# Nanobody substitutions against a chagasin domain protein

The target was a proteinase inhibitor I42 chagasin domain-containing protein from Pseudomonadota.

Target sequence: MANERATMNFQPAIGEQIVVELPATPGAGVVWSVPPAPAGCTITQIDSKPDNTGIGGTTLQRFTVSCGKPGQIQLRFELKRPWEDTVRAVQPVTIDVK

Starting nanobody, numbered sequentially rather than by an antibody scheme: QVQLVESGGGLAKPGGSLRLSCVATGTLSSNHIMGWYRQAPGKDRELVAEITRSGSTVYADSVKGRFTISRDDAKNAVYLQMSDLKSEDTAVYYCNILKRISGIPGRGGRFYWGQGTRVTVSS

In silico complex, binder last:
């Protein structure tokens, strides 16, 4: 059921922000959720909620991630309707903080 | 690295105008996006406007019709013309570049931020 996308890989410095840009269809109620931030990391949705004036339109959601310690971190963003349990897609992200 | 230098903030009265400027130095991707964000006390940083290299723009609903973003590719500069200012426009305004890693939208990138310039709108 869930469509797993190819892993995004980032190699930021300590404290440097990376941006994960993900397409969503908010007109259909389908949006990406933020995963729980690992210790030492902050994950924030920067843009406002996706705006969509048309049925089935696509917008980009943007999430920043920054981490204060070196190490490898793996995140999984999930695409779903917030009121449903069914995950429609997964975006794995690997962050190797130097 | 990309470095951003902002100017143009200050104090304005309701209904007034300000123009923010930002000049970027460093290496930019072919499909970068320049923009302006703002952060009011106690609120999250929010998008105000952005402009692509081709000139396509996006505006927050709260500023549509009042603010205009533009860019000057020769100077690697982005501008925000702010008109009909309201007290709710009071915030620190940040110049921003999204440098895309692959140049392909939806793949990811890095944000670069200026240090911010304060805009205060009060009577």
């Amino acid at each position: 059921m869930a469509n797993e996308r190819a892993t995004m890989n980032f190699q930021p410095a300590i404290g440097e922000q990376i941006v994960v840009e993900l397409p969503a269809t908010p007109g259909a109620g389908v949006v990406w959720s933020v995963p729980p931030a690992p210790a030492g990391c902050t994950i924030t949705q920067i843009d406002s909620k996706p705006d969509n004036t048309g049925i089935g339109g696509t917008t980009l959601q943007r999430f920043t991630v920054s981490c204060g310690k070196p190490g490898q971190i793996q995140l999984r963003f999930e695409l779903k309707r917030p009121w449903e349990d069914t995950v429609r897609a997964v975006q794995p992200v690997t962050i190797d903080v130097k | 690295q990309v470095q951003l230098v902002e100017s143009g903030g200050g104090l304005a009265k309701p209904g007034g105008s300000l123009r923010l400027s930002c000049v970027a130095t460093g290496t930019l991707s072919s499909n970068h996006i320049m923009g302006w964000y703002r952060q009011a006390p106690g609120k999250d940083r929010e998008l105000v406007a952005e402009i692509t290299r081709s000139g396509s723009t996006v505006y927050a609903d709260s500023v549509k019709g009042r603010f205009t973003i533009s860019r000057d590719d020769a100077k690697n500069a982005v501008y925000l013309q702010m008109s009909d200012l309201k007290s709710e426009d009071t915030a620190v305004y940040y110049c921003n570049i999204l440098k895309r890693i692959s140049g392909i939208p939806g793949r990811g990138g890095r944000f670069y931020w200026g240090q911010g310039t304060r805009v205060t709108v009060s009577s």

All structures were modeled, and every effect on binding is a prediction rather than a measurement.

## The binder's CDR3 loop

The first design combined L98->F, G106->T and F111->N in CDR3, and was predicted to destabilize binding. Neither it nor the starting nanobody had a dependable placement on the target, so contacts could not explain the difference. The starting nanobody remained the best design so far.

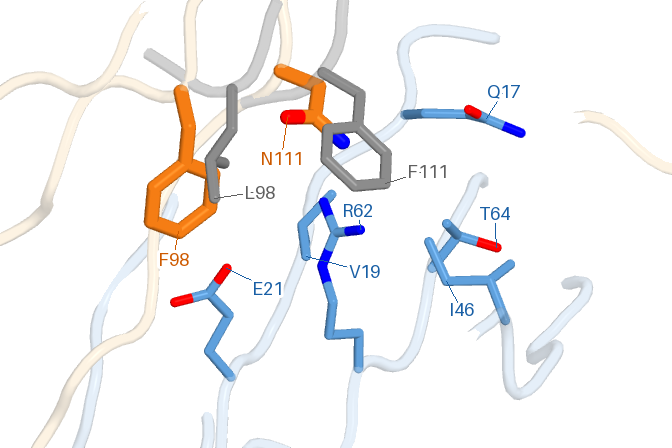
Binder substitutions F111->N and L98->F near target Q17, V19 and E21, with old side chains in gray, new ones in orange and target residues in blue. The close-ups each come from a single predicted structure, whose polar contacts are dashed; the text goes by what most predictions agree on, which may be fewer bonds.

In the models, I104->V appeared to be neutral. This substitution shortened a hydrophobic side chain by one carbon and left the binding mode unresolved. It was not kept.

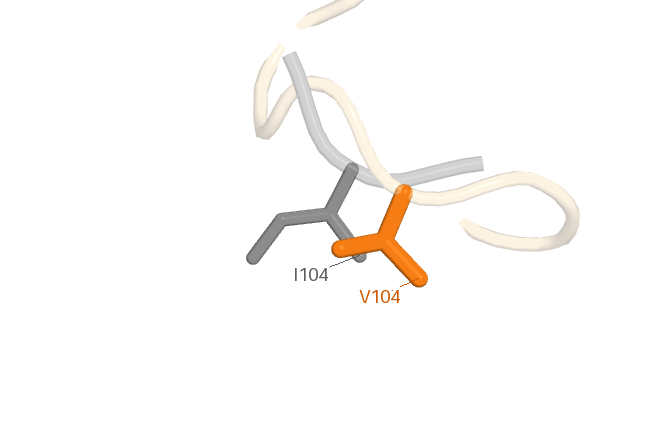
Binder substitution I104->V, with no target residue close enough to be drawn.

For E50->P in CDR2, together with I101->K and G108->R in CDR3, the prediction was worse binding. The set added positive charge and a backbone-restricting proline, but the complex was still too uncertain to implicate any one change. All three were dropped.

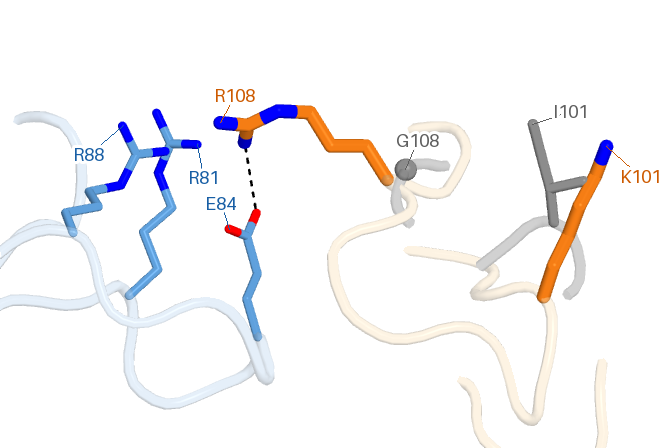
Binder substitutions G108->R and I101->K near target R81, E84 and R88, with the old binder laid onto the new pose.

With I104->V, R110->F and F111->L, predicted engagement of the target rose sharply, and a well-defined complex emerged. Binder V104 lay against target M8 and F10, and binder F110 against target P12, E16 and I18. Binder L111 touched target V19 and hydrogen-bonded, backbone to backbone, with target Q17.

This suggested that CDR3 had paired with a target strand, with hydrophobic side chains covering the surface alongside. Since I104->V alone had been neutral, one or both of the other substitutions were probably needed, but their shares could not be separated. This became the best design so far.

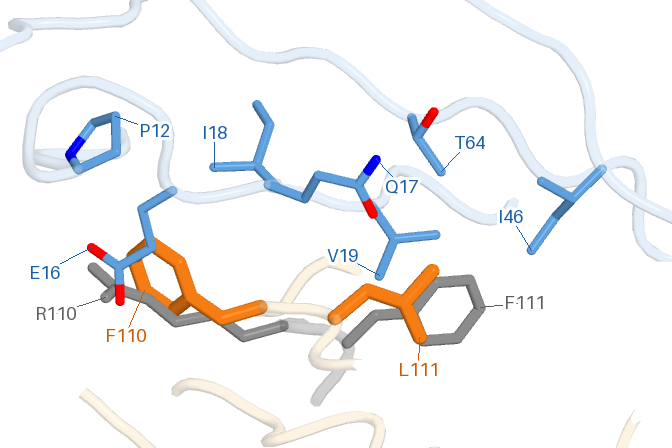
Binder substitutions R110->F and F111->L near target P12, E16, Q17, I18 and V19.

## CDR3 along the target strand around V19

G109->K left the nanobody a much weaker predicted binder. Like the glycine, the lysine kept a backbone hydrogen bond with target V19, and it added a salt bridge to target E21. Elsewhere, binder L111 reached target T64, while binder R100 lost its own salt bridge to E21. The new ion pair thus seemed only to replace an old one, at a position that may tolerate side chains poorly. Glycine was retained.

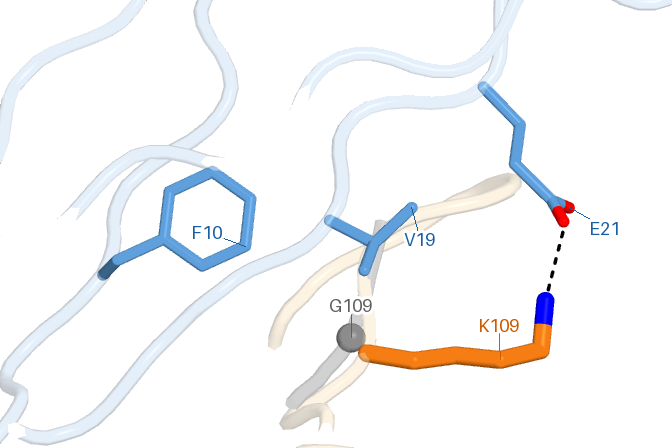
Binder substitution G109->K near target F10, V19 and E21.

The computed verdict on F110->N was that it destabilized binding. The phenylalanine ring had rested on target P12, E16 and I18, whereas asparagine only grazed E16, Q17 and I18. A small polar amide was probably a poor cover for the nonpolar surface of proline and isoleucine, and F110 stayed.

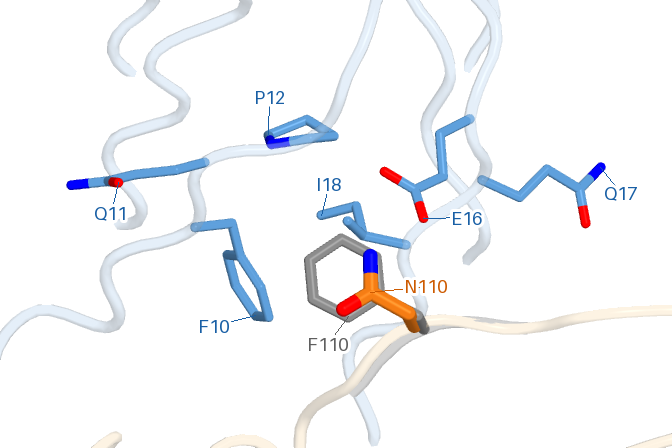
Binder substitution F110->N near target P12, E16, Q17 and I18.

According to the prediction, G108->I severely compromised binding. The glycine had made only glancing contact with target M8, F10 and V19, and with isoleucine the nanobody could no longer be placed reliably. Those hydrophobic neighbors apparently did not amount to a usable pocket, and the substitution was discarded.

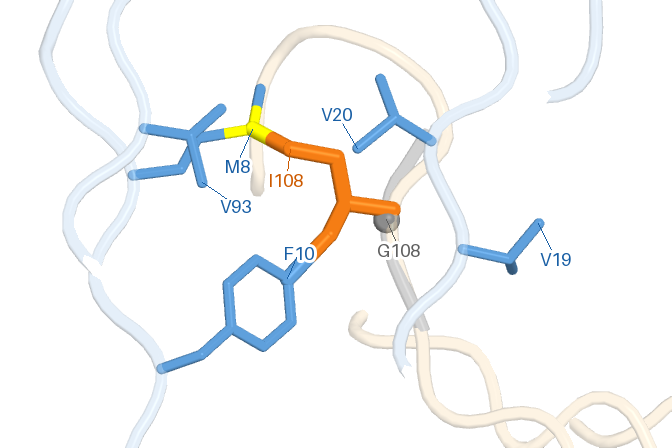
Binder substitution G108->I near target M8, F10, V19 and V20.

For Y112->P, much worse binding was expected. The tyrosine had leaned on target E16 and formed a hydrogen bond with it, but the variant had no settled binding mode. Proline removed the phenolic side chain and the backbone NH, and it may also have distorted the loop beside the paired segment. It was not adopted.

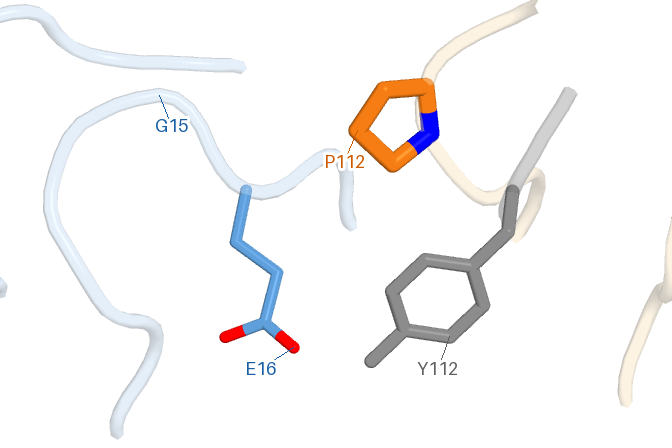
Binder substitution Y112->P near target G15 and E16, with the variant laid onto the earlier design's pose.

With L111->W, modeled engagement of the target waned. Tryptophan preserved the backbone bond to target Q17 and extended the packing from V19 alone to Q17, V19, I46 and T64, while binder F110 gained contact with target F10. However, binder framework residue L47 lost both its backbone hydrogen bond and its packing with target D47. The bulky ring may have improved its own fit at the expense of the framework's, so leucine was kept.

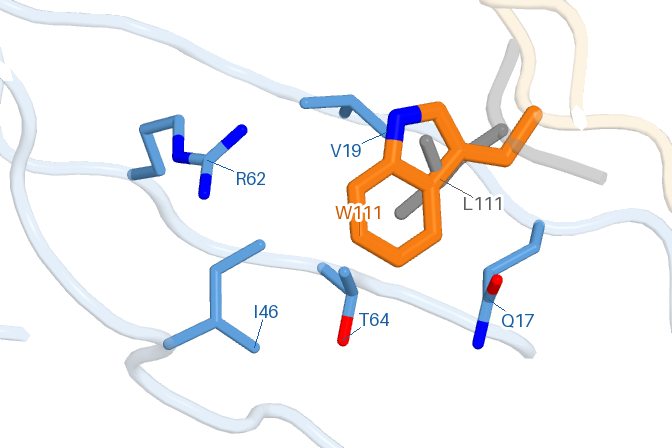
Binder substitution L111->W near target Q17, V19, I46 and T64.

G108->L made the nanobody a far weaker binder in the prediction. As with isoleucine, the glycine's light contact with target M8, F10 and V19 gave way to an ill-defined complex. Moving the branch point farther from the backbone had not helped, which suggested a problem broader than isoleucine's shape. The best design so far was unchanged.

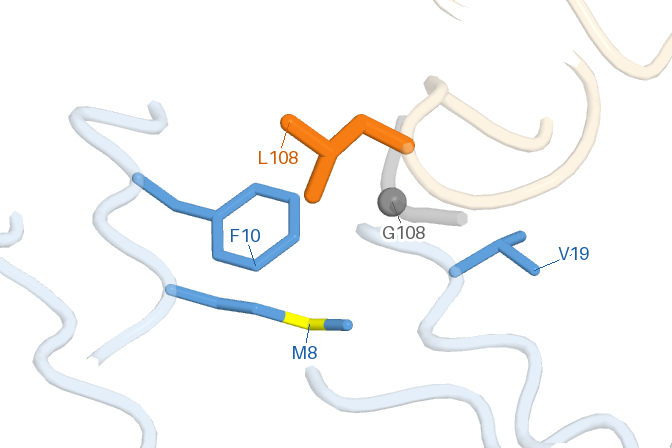
Binder substitution G108->L near target M8, F10 and V19.

## CDR3 opposite target E21, E16 and V19

R100->Y was predicted to stabilize binding. The arginine had formed a salt bridge with target E21 but also sat near the like charge of target K49. Tyrosine hydrogen-bonded to E21 and packed against it without carrying a charge. Binder R107 took up a salt bridge with E21, giving up its salt bridge to target D51 and its hydrogen bond to target T53, and binder E50 lost its packing on K49.

The gain plausibly came from relieving repulsion while keeping E21 well partnered. This became the best design so far.

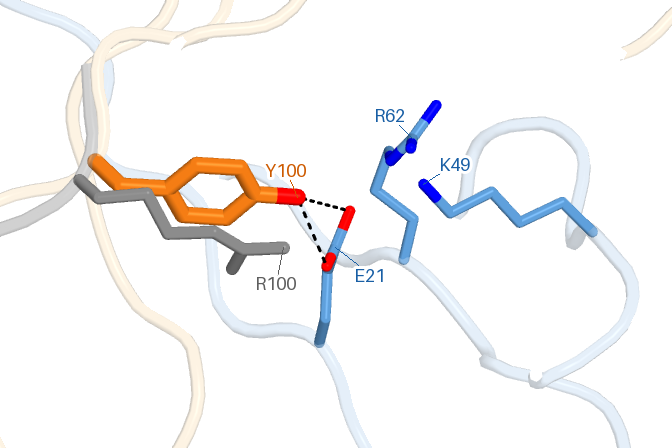
Binder substitution R100->Y near target E21, K49 and R62.

Tried again in this background, Y112->P appeared to compromise modeled binding just as decisively. The tyrosine had still been bonded to and packed against target E16, and proline again left the nanobody's position uncertain. Y112 was retained.

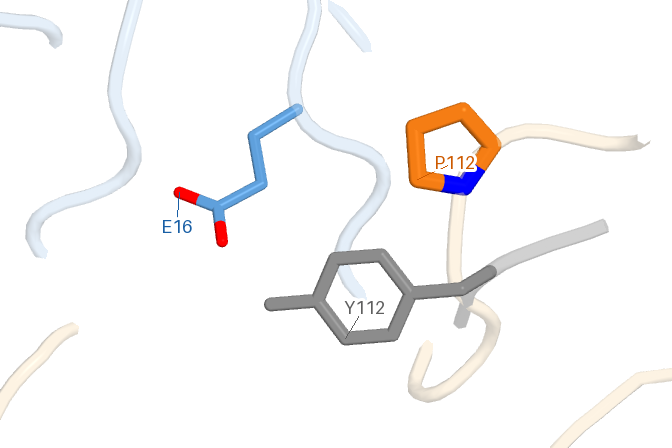
Binder substitution Y112->P near target E16, with the variant laid onto the earlier design's pose.

The outlook for L98->N was weaker predicted binding. Leucine had packed against target V19, whereas asparagine formed a hydrogen bond with target E21. Binder E50 regained contact with target K49 but lost its salt bridge to target R62. Another polar partner for E21 apparently did not repay the loss of that bridge and of the hydrophobic contact, and leucine stayed.

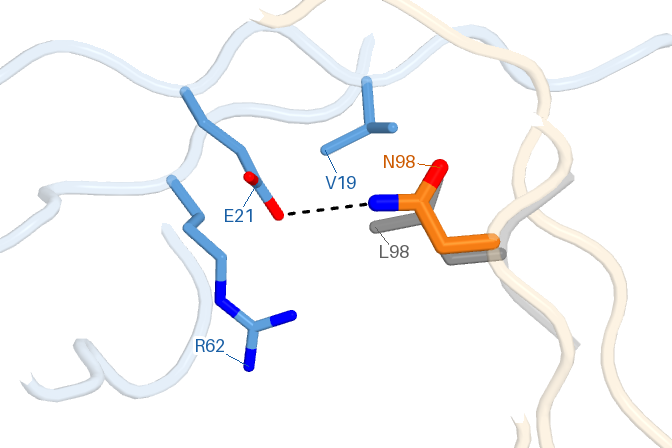
Binder substitution L98->N near target V19, E21 and R62.

When L98->Q, F110->H and Y112->K were combined, computed engagement fell steeply. The original residues had contacted target V19, the P12 and I18 patch, and E16, respectively, and the variant had no trustworthy placement. Making all three more polar probably stripped away too much packing, although their individual effects were not resolved. None was carried forward.

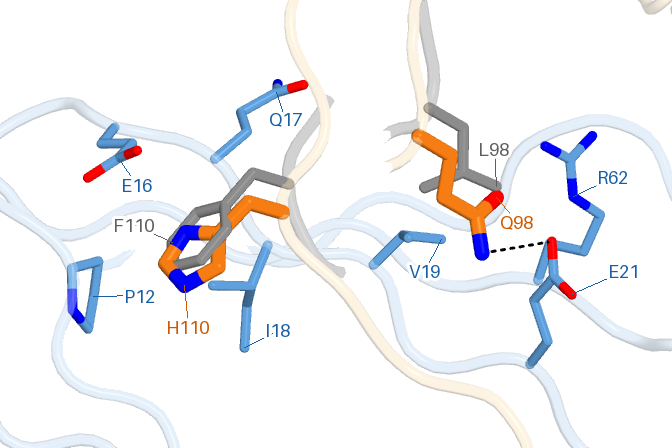
Binder substitutions F110->H and L98->Q near target P12, E16, I18, V19 and E21.

Together, G108->K, G109->A and F110->H left a far weaker predicted binder, again without a defined complex. They altered the glycine that brushed target F10 and V19, the glycine bonded to the V19 backbone, and the ring over target P12 and I18. Each position had already been sensitive to a single substitution, so any could have contributed. The set was rejected.

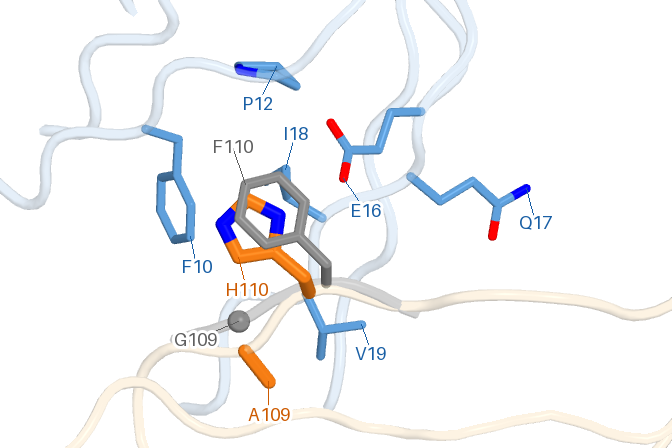
Binder substitutions F110->H and G109->A near target F10, P12, I18 and V19.

G109->S was strongly destabilizing in the modeled complex. The backbone hydrogen bond to target V19 survived, but the binder's framework lost contacts: Y37 no longer bonded to target R62, and L47 no longer bonded to or packed on target D47. Since small serine and long lysine both fared badly, position 109 probably required the compactness or backbone freedom of glycine, which was kept.

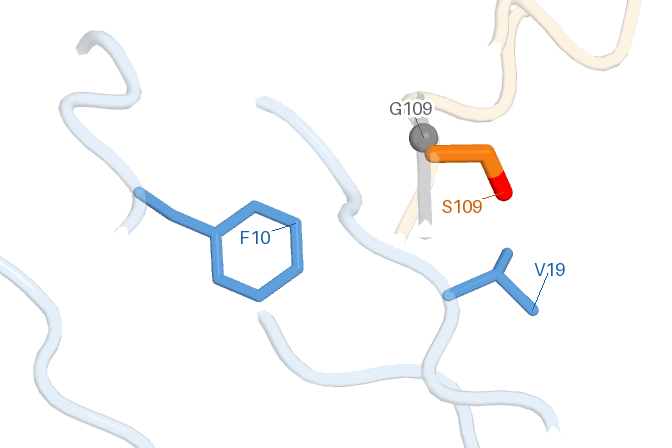
Binder substitution G109->S near target F10 and V19.

In the models, Y100->L appeared to weaken binding. Tyrosine had both packed on target E21 and hydrogen-bonded to it, whereas leucine made no lasting contact with the target, although binder E50 came to rest on target K49. Being uncharged was therefore not sufficient here, and the tyrosine's reach and hydroxyl group likely mattered. Y100 remained.

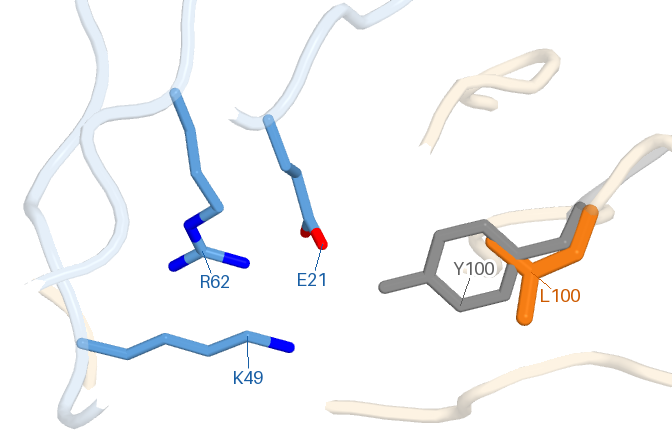
Binder substitution Y100->L near target E21, K49 and R62.

## CDR1, and CDR3 beside target M8 and F10

For S30->G in CDR1, the prediction was better binding. Neither serine nor glycine touched the target consistently, and the only new contact was between binder L47 and target S48. An indirect effect through loop conformation was possible, but the contacts did not explain the gain. This became the best design so far.

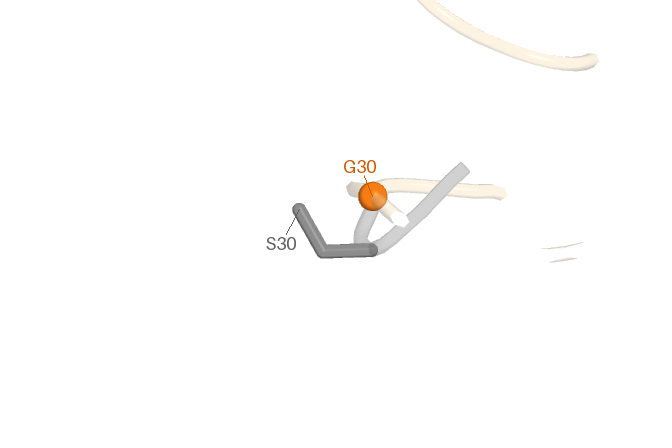
Binder substitution S30->G, with no target residue close enough to be drawn.

With G108->Y, predicted engagement dropped sharply. Tyrosine packed against target M8, F10 and V20, where glycine had only skimmed M8, F10 and V19, and binder E50 gained a salt bridge to target K49. Yet binder Y37 lost its hydrogen bond to the backbone of target D47, and binder L47 lost contact with target S48 and K49. Together with the isoleucine and leucine results, this suggested that a bulky side chain at 108 disturbed the overall fit, even when it found local contacts. Glycine was retained.

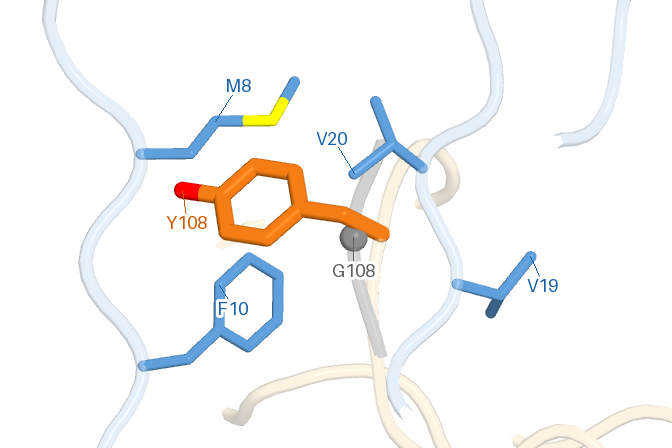
Binder substitution G108->Y near target M8, F10, V19 and V20.

## The overall interface

The best design overall carried S30->G, R100->Y, I104->V, R110->F and F111->L. It had a confidently modeled interface and was predicted to bind far better than the starting nanobody.

Final sequence: QVQLVESGGGLAKPGGSLRLSCVATGTLSGNHIMGWYRQAPGKDRELVAEITRSGSTVYADSVKGRFTISRDDAKNAVYLQMSDLKSEDTAVYYCNILKYISGVPGRGGFLYWGQGTRVTVSS

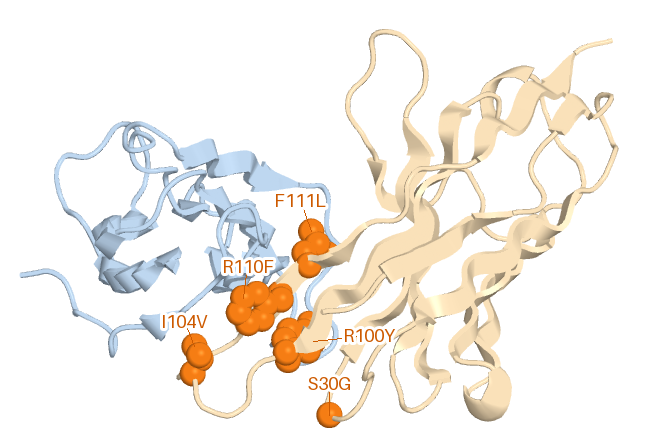
The whole final complex, with the target in pale blue, the binder in pale orange and the side chains that differ from the start as orange spheres.

The predictions favored a CDR3 that ran along the target strand, with binder R107, G109 and L111 forming backbone hydrogen bonds to target E21, V19 and Q17, respectively. Around this pairing, they favored hydrophobic binder residues: phenylalanine at 110 over target P12 and I18, and leucines at 98 and 111 against target V19. Binder I101, V104 and P105 covered target A6, M8 and F10, although their individual contributions were not established.

Tyrosine was preferred at binder position 100, where it joined R107 in engaging target E21 without placing a positive charge near target K49. Binder Y112 bonded to target E16, and binder W113 to target Q17. A second contact area set binder Y37, L47, E50 and V58 against target I46 to K49 and R62, and several poorer designs gave up contacts there. Glycine was also favored at binder position 30, for unclear reasons.

The predictions argued against replacing binder G108 or G109, putting proline at 112, enlarging L111 to tryptophan, or placing small polar residues at 98 or 110. Added local contacts did not improve predicted binding when the nanobody's framework lost part of its hold on the target.